# Residue replacements in a minibinder against the ferric uptake regulation protein

The target was the bacterial ferric uptake regulation protein.

Target sequence: MSTENLPAYQPHDHKHCISDALNEAQSLCQSRGVRLTPIREKVLELVWQNHQPIGAYDILAIIAKKEDRPAQPPTVYRALDFLQEQGLVHRIASINAFIGCPHPGEHHKGCFLICENCRTTVEIDQPEINQAIQACADSHQFSIKESAIELTGLCPNCREA

Starting binder sequence: MKRYNYQLDPAINPEGNRVDVIGLLYDLENPEQPPLPLKYQADMDENGRFRLGGPIEVWDLRLWRQLTPEERREVLRVFRRLAEREVRKYQ

The two are predicted to dock like this:
Amino acid sequence: MSTENLPAYQPHDHKHCISDALNEAQSLCQSRGVRLTPIREKVLELVWQNHQPIGAYDILAIIAKKEDRPAQPPTVYRALDFLQEQGLVHRIASINAFIGCPHPGEHHKGCFLICENCRTTVEIDQPEINQAIQACADSHQFSIKESAIELTGLCPNCREA
Amino acid sequence: MKRYNYQLDPAINPEGNRVDVIGLLYDLENPEQPPLPLKYQADMDENGRFRLGGPIEVWDLRLWRQLTPEERREVLRVFRRLAEREVRKYQ
Repeated sequence: MSTENLPAYQPHDHKHCISDALNEAQSLCQSRGVRLTPIREKVLELVWQNHQPIGAYDILAIIAKKEDRPAQPPTVYRALDFLQEQGLVHRIASINAFIGCPHPGEHHKGCFLICENCRTTVEIDQPEINQAIQACADSHQFSIKESAIELTGLCPNCREA
Repeated sequence: MKRYNYQLDPAINPEGNRVDVIGLLYDLENPEQPPLPLKYQADMDENGRFRLGGPIEVWDLRLWRQLTPEERREVLRVFRRLAEREVRKYQ
């Protein structure tokens, strides 16, 4: 099985996941001519705190608690909106929360595996799934603009518990 | 509205073809509670006008689900009216 999010299921130094995500975001924003401002970077860092989706309200609460002069709510929500538009985060529609994108420069279908017990969430990119979805759409003369596939179940750790 | 205050933050995207209005609903009777975030989106149509009647997103379902269906309908009605007033300023 080929998954881009193997570290999400295994013990690891998560500081490296965060730094990799921030470095990739900086590079991507620079190549696109957009600015990853300090607040945009901070919000992205919070989304990457772990491999569990985080809601916009929870992000705001964390910023309000940690800062002497916290960013105002509209500024935080604007940063989140920017990150979503750049593909740096994904919104999980079923729970209206956000997860970091491990490969923001790549085209993918946004197929998510969500553990119903621990909420660990990974994005998978399987060519067979993408090909089947595209073939189905083609046979109905449907032009796919956007897709989101959300699967709930048990991650390896929760299956073994 | 005596119980709720709606703070609106409109913005146009860099391309100039989309206006987003972020709304924050403050419950004045529970001032320690964080505001409920809403987002209204208006895209420019082929005639260069921003299309009204667009979607509204609720960005925190936990807070949203605490409202009654009647309260949800009233919130959406008021927010849409206020947000569309902001969008008209970009016409």

All structures and binding effects described here were predicted by computation, and none was measured in an experiment.

## Design 1: Gln66→Glu

The replacement Gln66→Glu, in the binder's first helix, was predicted to be tolerated. Neither glutamine nor glutamate made lasting contact with the target, which probably explains why the added negative charge mattered so little. The starting sequence remained the best design so far.

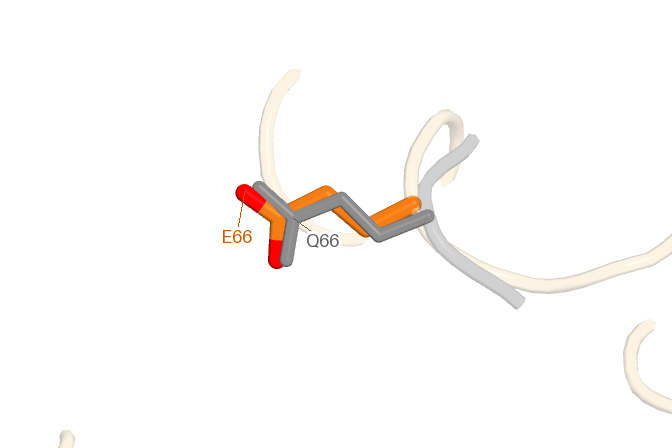
Gln66→Glu, with the old side chain in gray and the new one in orange; target residues are blue in the close-ups, but none lay near enough to be drawn here. Each close-up shows one of several predicted models, with close polar atoms joined by dashes; a bond that most other predictions lack is treated as absent in the text.

## Design 2: Val21→Gln

With Val21→Gln, in the binder's second strand, computed binding went down. Valine had no persistent contact with the target, and the variant could not be placed reliably, so the contacts did not explain the loss. Valine suits β-strands, and a polar substitute may have unsettled the strand that presented binder Asp20 and Ile22 to target Arg78. Valine was kept.

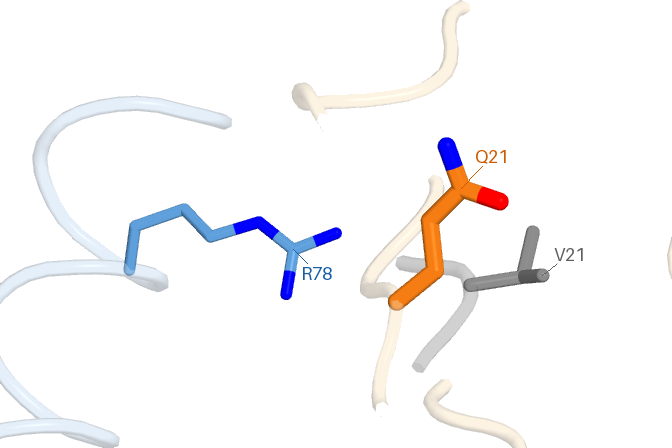
Val21→Gln near target Arg78, with the variant superimposed on the earlier design's pose.

## Design 3: Pro37→Lys

Pro37→Lys, in the binder's third strand, was predicted to diminish binding. The proline had rested against target Tyr77, whereas the lysine variant had no well-defined position on the target. Proline's compact ring packs well on aromatic side chains, and a flexible, charged lysine was probably a poor substitute. The replacement was dropped.

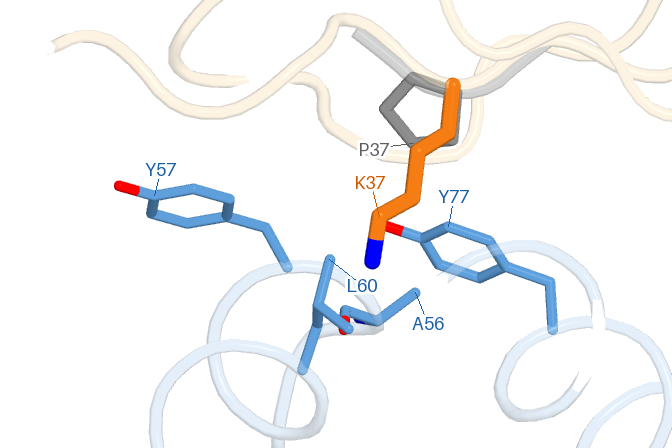
Pro37→Lys overlaid on the earlier design's pose, with target Ala56, Tyr57, Leu60 and Tyr77.

## Design 4: Asp9→Arg and Ile22→Thr

Asp9→Arg in the binder's first strand and Ile22→Thr in its second were together predicted to be severely damaging. Asp9 had packed against target Pro74 and engaged target Arg78 through a salt bridge and a backbone hydrogen bond. Ile22 had lain against target Tyr77 and Arg78.

No dependable arrangement of the new complex emerged. Arginine may have been repelled by target Arg78, and threonine offered less nonpolar surface than isoleucine, but their effects could not be separated. Neither was retained.

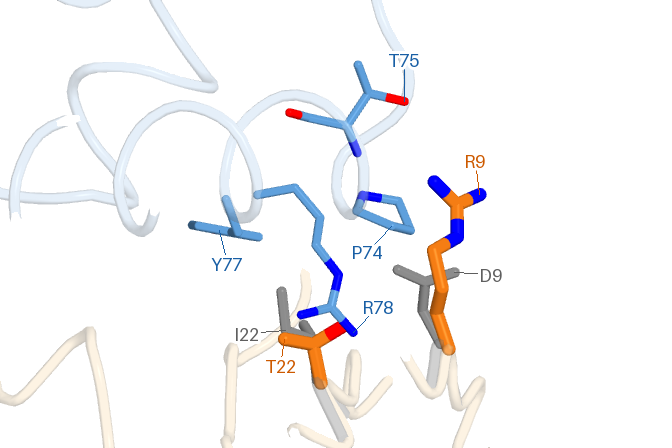
Asp9→Arg and Ile22→Thr overlaid on the earlier design's pose, with target Pro74, Thr75, Tyr77 and Arg78.

## Design 5: Arg65→Lys

Computed binding was essentially unchanged by Arg65→Lys, in the binder's first helix. Arginine had only grazed target Ser94, and lysine found no regular partner. Elsewhere, binder Trp59 gained packing against target Arg91 without evident benefit. Exchanging positive side chains at the rim of the interface seemed to matter little, and the starting sequence stayed in place.

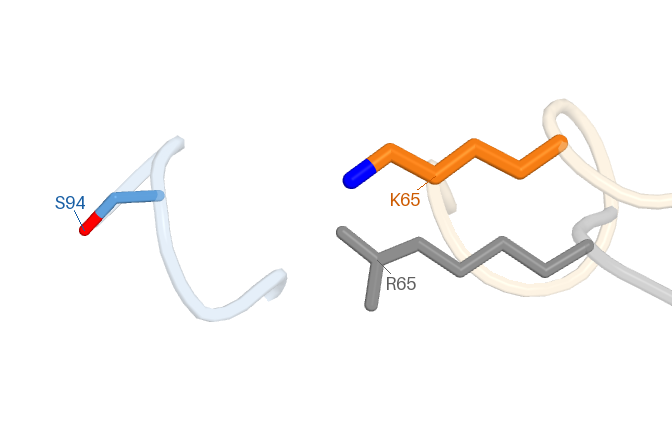
Arg65→Lys beside target Ser94.

## Design 6: Pro35→Tyr

Pro35→Tyr, in a binder loop, was predicted to boost binding greatly. Proline had merely brushed target Tyr77. Tyrosine packed against target Tyr57, Pro73 and Tyr77 and formed a backbone hydrogen bond with Tyr57. Its broad aromatic ring plausibly filled space among these ring-shaped side chains that proline had left open in this pose.

The gain came despite lost packing between binder Trp59 and target Leu80, binder Asp60 and target Tyr57, and binder Leu61 and target Asn96. This became the best design so far.

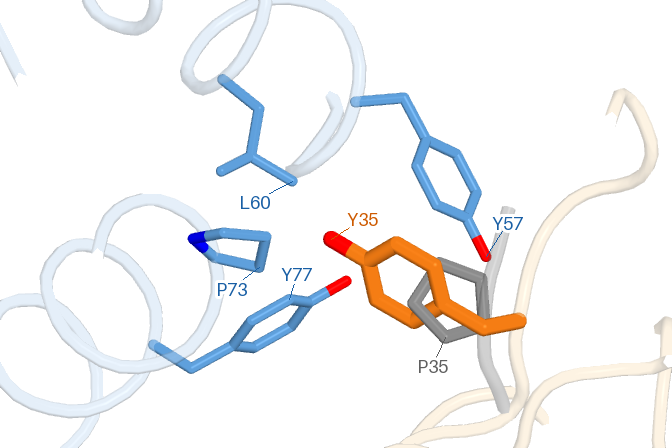
Pro35→Tyr among target Tyr57, Leu60, Pro73 and Tyr77, with the old binder superimposed on the new pose.

## Design 7: Asp20→Ser

Asp20→Ser, in the binder's second strand, was predicted to be neutral. Aspartate had made a backbone hydrogen bond to target Arg78 but sat near the like charge of target Asp81. Serine hydrogen-bonded to both.

Binder Asn13, Lys39 and Glu57 gained contacts with target Glu85, Gln84 and Arg91, respectively, while binder Asp60 and Leu61 lost their packing on target Asn96 and Ala93. The gains and losses may have cancelled. The best design so far kept Asp20.

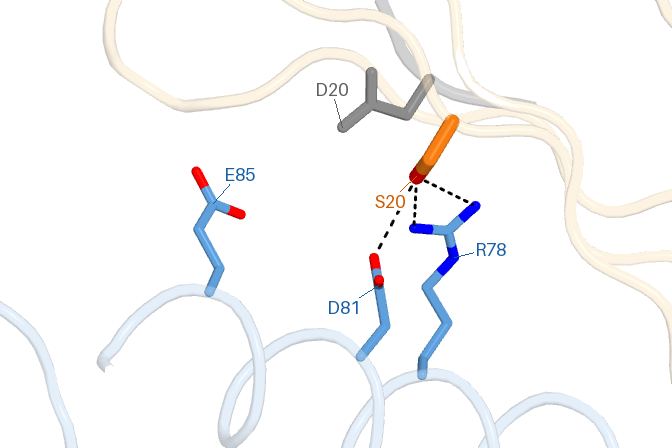
Asp20→Ser with target Arg78, Asp81 and Glu85.

## Design 8: Ile22→Val and Pro34→Lys

When Ile22→Val was combined with the binder loop replacement Pro34→Lys, computed binding went down sharply. Valine, shorter by one carbon, still reached target Arg78 but no longer Tyr77, and binder Tyr35 also lost its hold on that ring. Lysine lay against target Tyr57, as proline had. Poorer packing around Tyr77 was a likely cause, although the loss of proline's rigidity could have contributed. Both replacements were discarded.

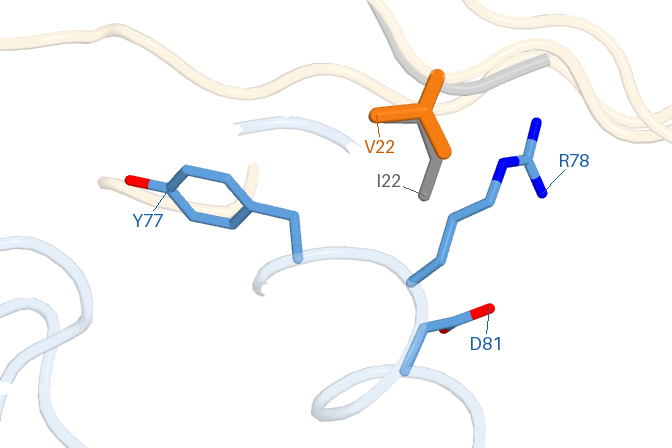
Ile22→Val with target Tyr77, Arg78 and Asp81.

## Design 9: Gln7→Glu and Tyr35→Pro

Gln7→Glu in the binder's first strand, together with the reversion Tyr35→Pro, was predicted to diminish binding greatly. Glutamine had packed against target Pro74, which glutamate scarcely reached. Proline contacted target Leu60 and Pro73 and made a backbone hydrogen bond to Tyr77, but lacked tyrosine's packing on target Tyr57 and Tyr77.

New contacts elsewhere, including those of binder Trp59 with target Leu80 and Phe98, apparently did not compensate. Either replacement could have contributed to the decline, and neither was carried forward.

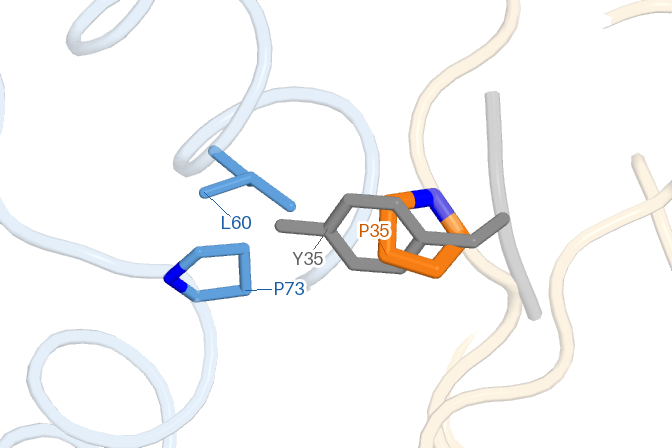
Tyr35→Pro near target Leu60 and Pro73, with the old binder overlaid on the new pose.

## Design 10: Asp20→Arg and Asp60→Thr

The pairing of Asp20→Arg with Asp60→Thr, in the loop before the binder's first helix, was predicted to be highly damaging. Arginine replaced the like-charge encounter at target Asp81 with salt bridges to target Asp81 and Glu85, which looked favorable. However, Asp60 had packed against target Asn96, whereas threonine only skimmed it and target Tyr57. Binder Leu61 also parted from target Ala93.

Other contacts were gained, so the interface did not readily explain so large a loss. New salt bridges were evidently no guarantee of a better prediction. The pair was rejected.

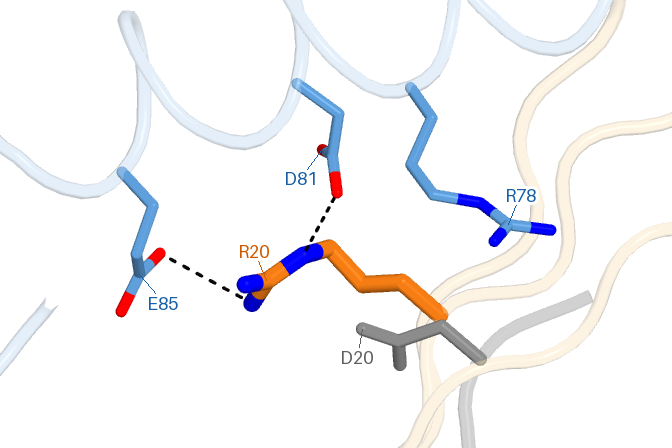
Asp20→Arg with target Arg78, Asp81 and Glu85.

## Design 11: Lys39→His and Trp59→Gln

Computed binding fell steeply with Lys39→His in the binder's third strand and Trp59→Gln in a loop. Lys39 had formed a salt bridge with target Asp81, and Trp59 had pressed against target Tyr77, Asp81 and Arg91. The variant's position on the target was uncertain. Histidine is shorter than lysine and mostly uncharged, while glutamine lacks tryptophan's large ring surface, so either or both may have removed an anchor. Lys39 and Trp59 were kept.

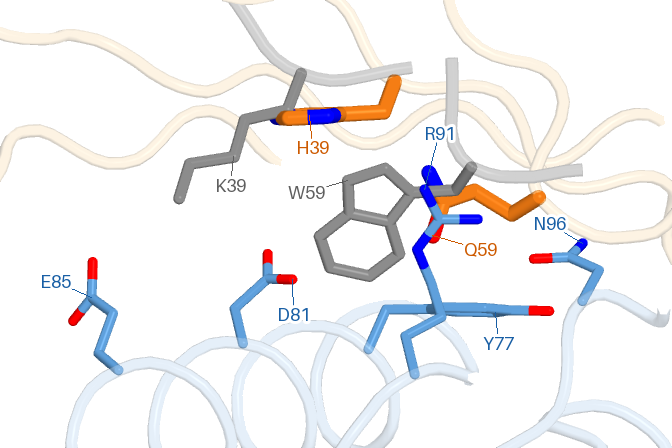
Trp59→Gln and Lys39→His with target Tyr77, Asp81, Glu85, Arg91 and Asn96.

## Design 12: Ile22→Val and Pro37→Ile

Ile22→Val and Pro37→Ile, in the binder's second and third strands, were predicted to diminish binding. Valine touched target Pro74 and Arg78 but not Tyr77, while Ile37 preserved proline's contact with Tyr77. Binder Leu24 and Tyr35 also came away from that ring, and binder Pro34 from target Tyr57.

Binder Asp60 gained a hydrogen bond to target Tyr77, and binder Arg62 gained packing on target Tyr57, apparently too little to compensate. The resemblance to design 8 suggested that Ile22 supported packing around Tyr77, although valine was never tested alone. The best design so far was unchanged.

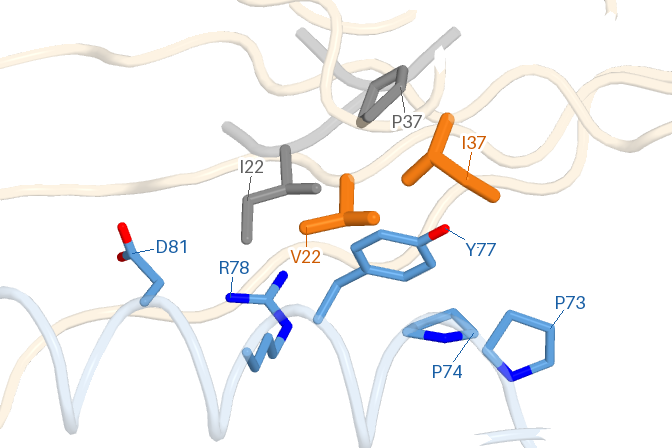
Ile22→Val and Pro37→Ile with target Pro73, Pro74, Tyr77, Arg78 and Asp81.

## Design 13: Asp20→Ser and Tyr35→Pro

Made together, Asp20→Ser and Tyr35→Pro were predicted to be advantageous. The binder shifted on the target. Serine hydrogen-bonded to target Asp81, removing the charge conflict, while proline kept only the Pro73 contact from tyrosine's target partners. Binder Asn13 gained packing and a hydrogen bond with target Glu85, although binder Glu15 now approached that same negative charge. Binder Asp9, Ile22 and Asp60 lost their packing on target Pro74, Tyr77 and Asn96, respectively.

Serine had been neutral alongside Tyr35, and proline had been far inferior to tyrosine alongside Asp20. The effects were therefore not additive, perhaps because the pair permitted a different seating of the binder. This became the best design so far.

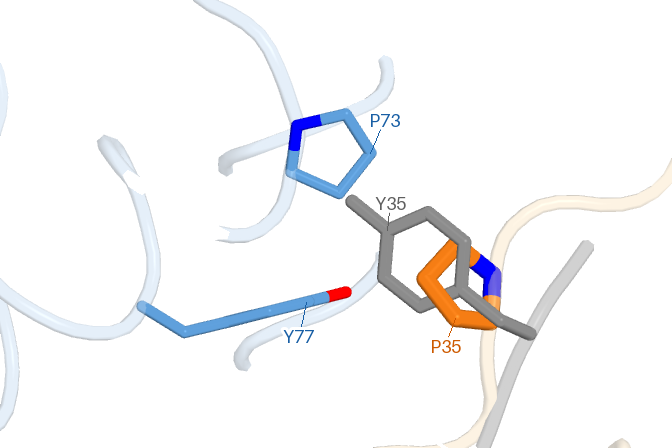
Tyr35→Pro near target Pro73 and Tyr77, with the old binder superimposed on the new pose.

## Design 14: Asp9→Met and Arg85→Glu

Computed binding went up with Asp9→Met in the binder's first strand and Arg85→Glu in its second helix. Methionine gave up aspartate's salt bridge to target Arg78 and instead lay against target Pro74 and Arg78. Its flexible, nonpolar chain plausibly suited the proline ring and the hydrocarbon portion of arginine. Elsewhere, binder Asp60 lost contact with target Tyr57.

Binder position 85 had no lasting target contact before or after. Methionine was thus the more obvious explanation, but an indirect effect of the charge reversal could not be excluded. Both replacements entered the best design so far.

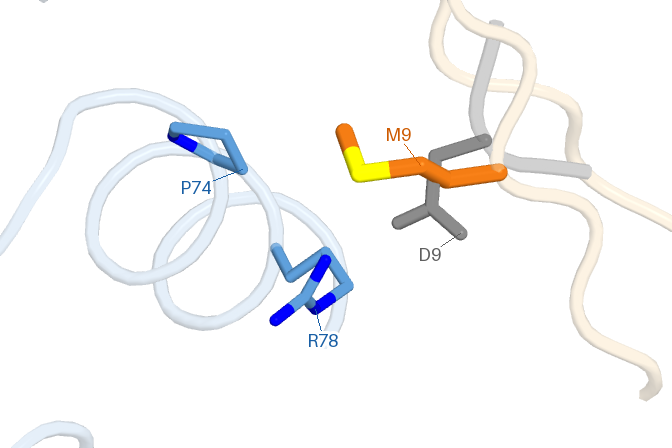
Asp9→Met with target Pro74 and Arg78.

## Design 15: Arg18→Glu and Arg51→Tyr

Arg18→Glu in the binder's second strand and Arg51→Tyr in a loop were predicted to be strongly damaging. Arg18 had formed a salt bridge with target Glu85, and glutamate put a like charge there instead. Tyrosine removed the unfavorable proximity of binder Arg51 to target Lys145 but found no partner of its own. Binder Met9 gained a backbone hydrogen bond to target Arg78. Turning attraction into repulsion at target Glu85 was the likeliest cause, though it was not isolated. Neither replacement was kept.

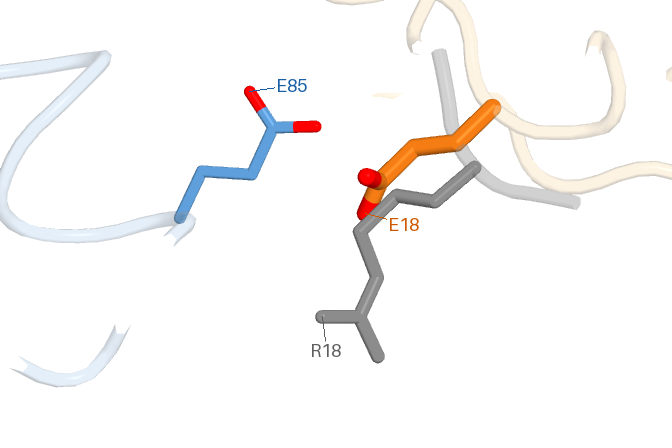
Arg18→Glu beside target Glu85.

## The final design and what the target favored

Design 14 was the best overall, with predicted binding far better than that of the starting binder and a confidently modelled interface. It carried Asp9→Met, Asp20→Ser and Arg85→Glu, with position 35 back at proline.

Final binder sequence: MKRYNYQLMPAINPEGNRVSVIGLLYDLENPEQPPLPLKYQADMDENGRFRLGGPIEVWDLRLWRQLTPEERREVLRVFRRLAEEEVRKYQ

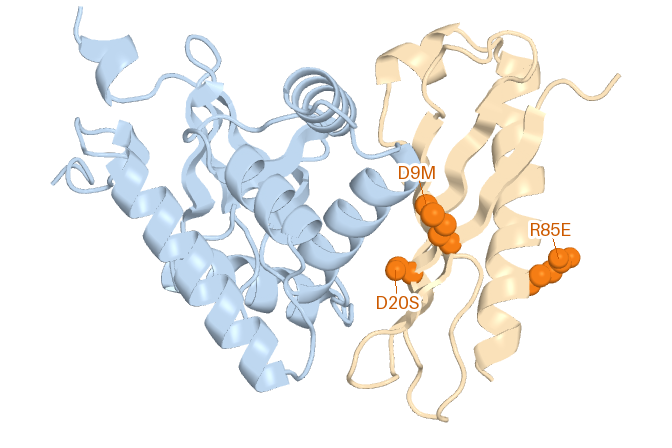
The whole final complex, with the target in pale blue, the binder in pale orange and the side chains that differ from the start as orange spheres.

The predictions favored nonpolar packing over target Tyr57, Pro73, Pro74 and Tyr77, supplied by binder Met9, Leu24, Pro34, Pro35 and Pro37. They also favored keeping the full bulk of binder Ile22 and the large aromatic ring of binder Trp59, which ended against target Ala56, Leu80, Asp81 and Phe98. The preferred residue at binder position 35 depended on context: tyrosine with Asp20, but proline with Ser20.

Opposite the acidic target residues Asp81 and Glu85, the predictions favored positive charges at binder Lys39 and Arg18 and neutral hydrogen-bonding groups at Ser20 and Asn13. Binder Glu57 supplied the countercharge to target Arg91.

The predictions disfavored glutamine at binder position 21 and lysine at 37. On the less direct evidence of paired replacements, they also argued against shortening Ile22, placing arginine at 9 or glutamate at 18, and giving up Lys39 together with Trp59.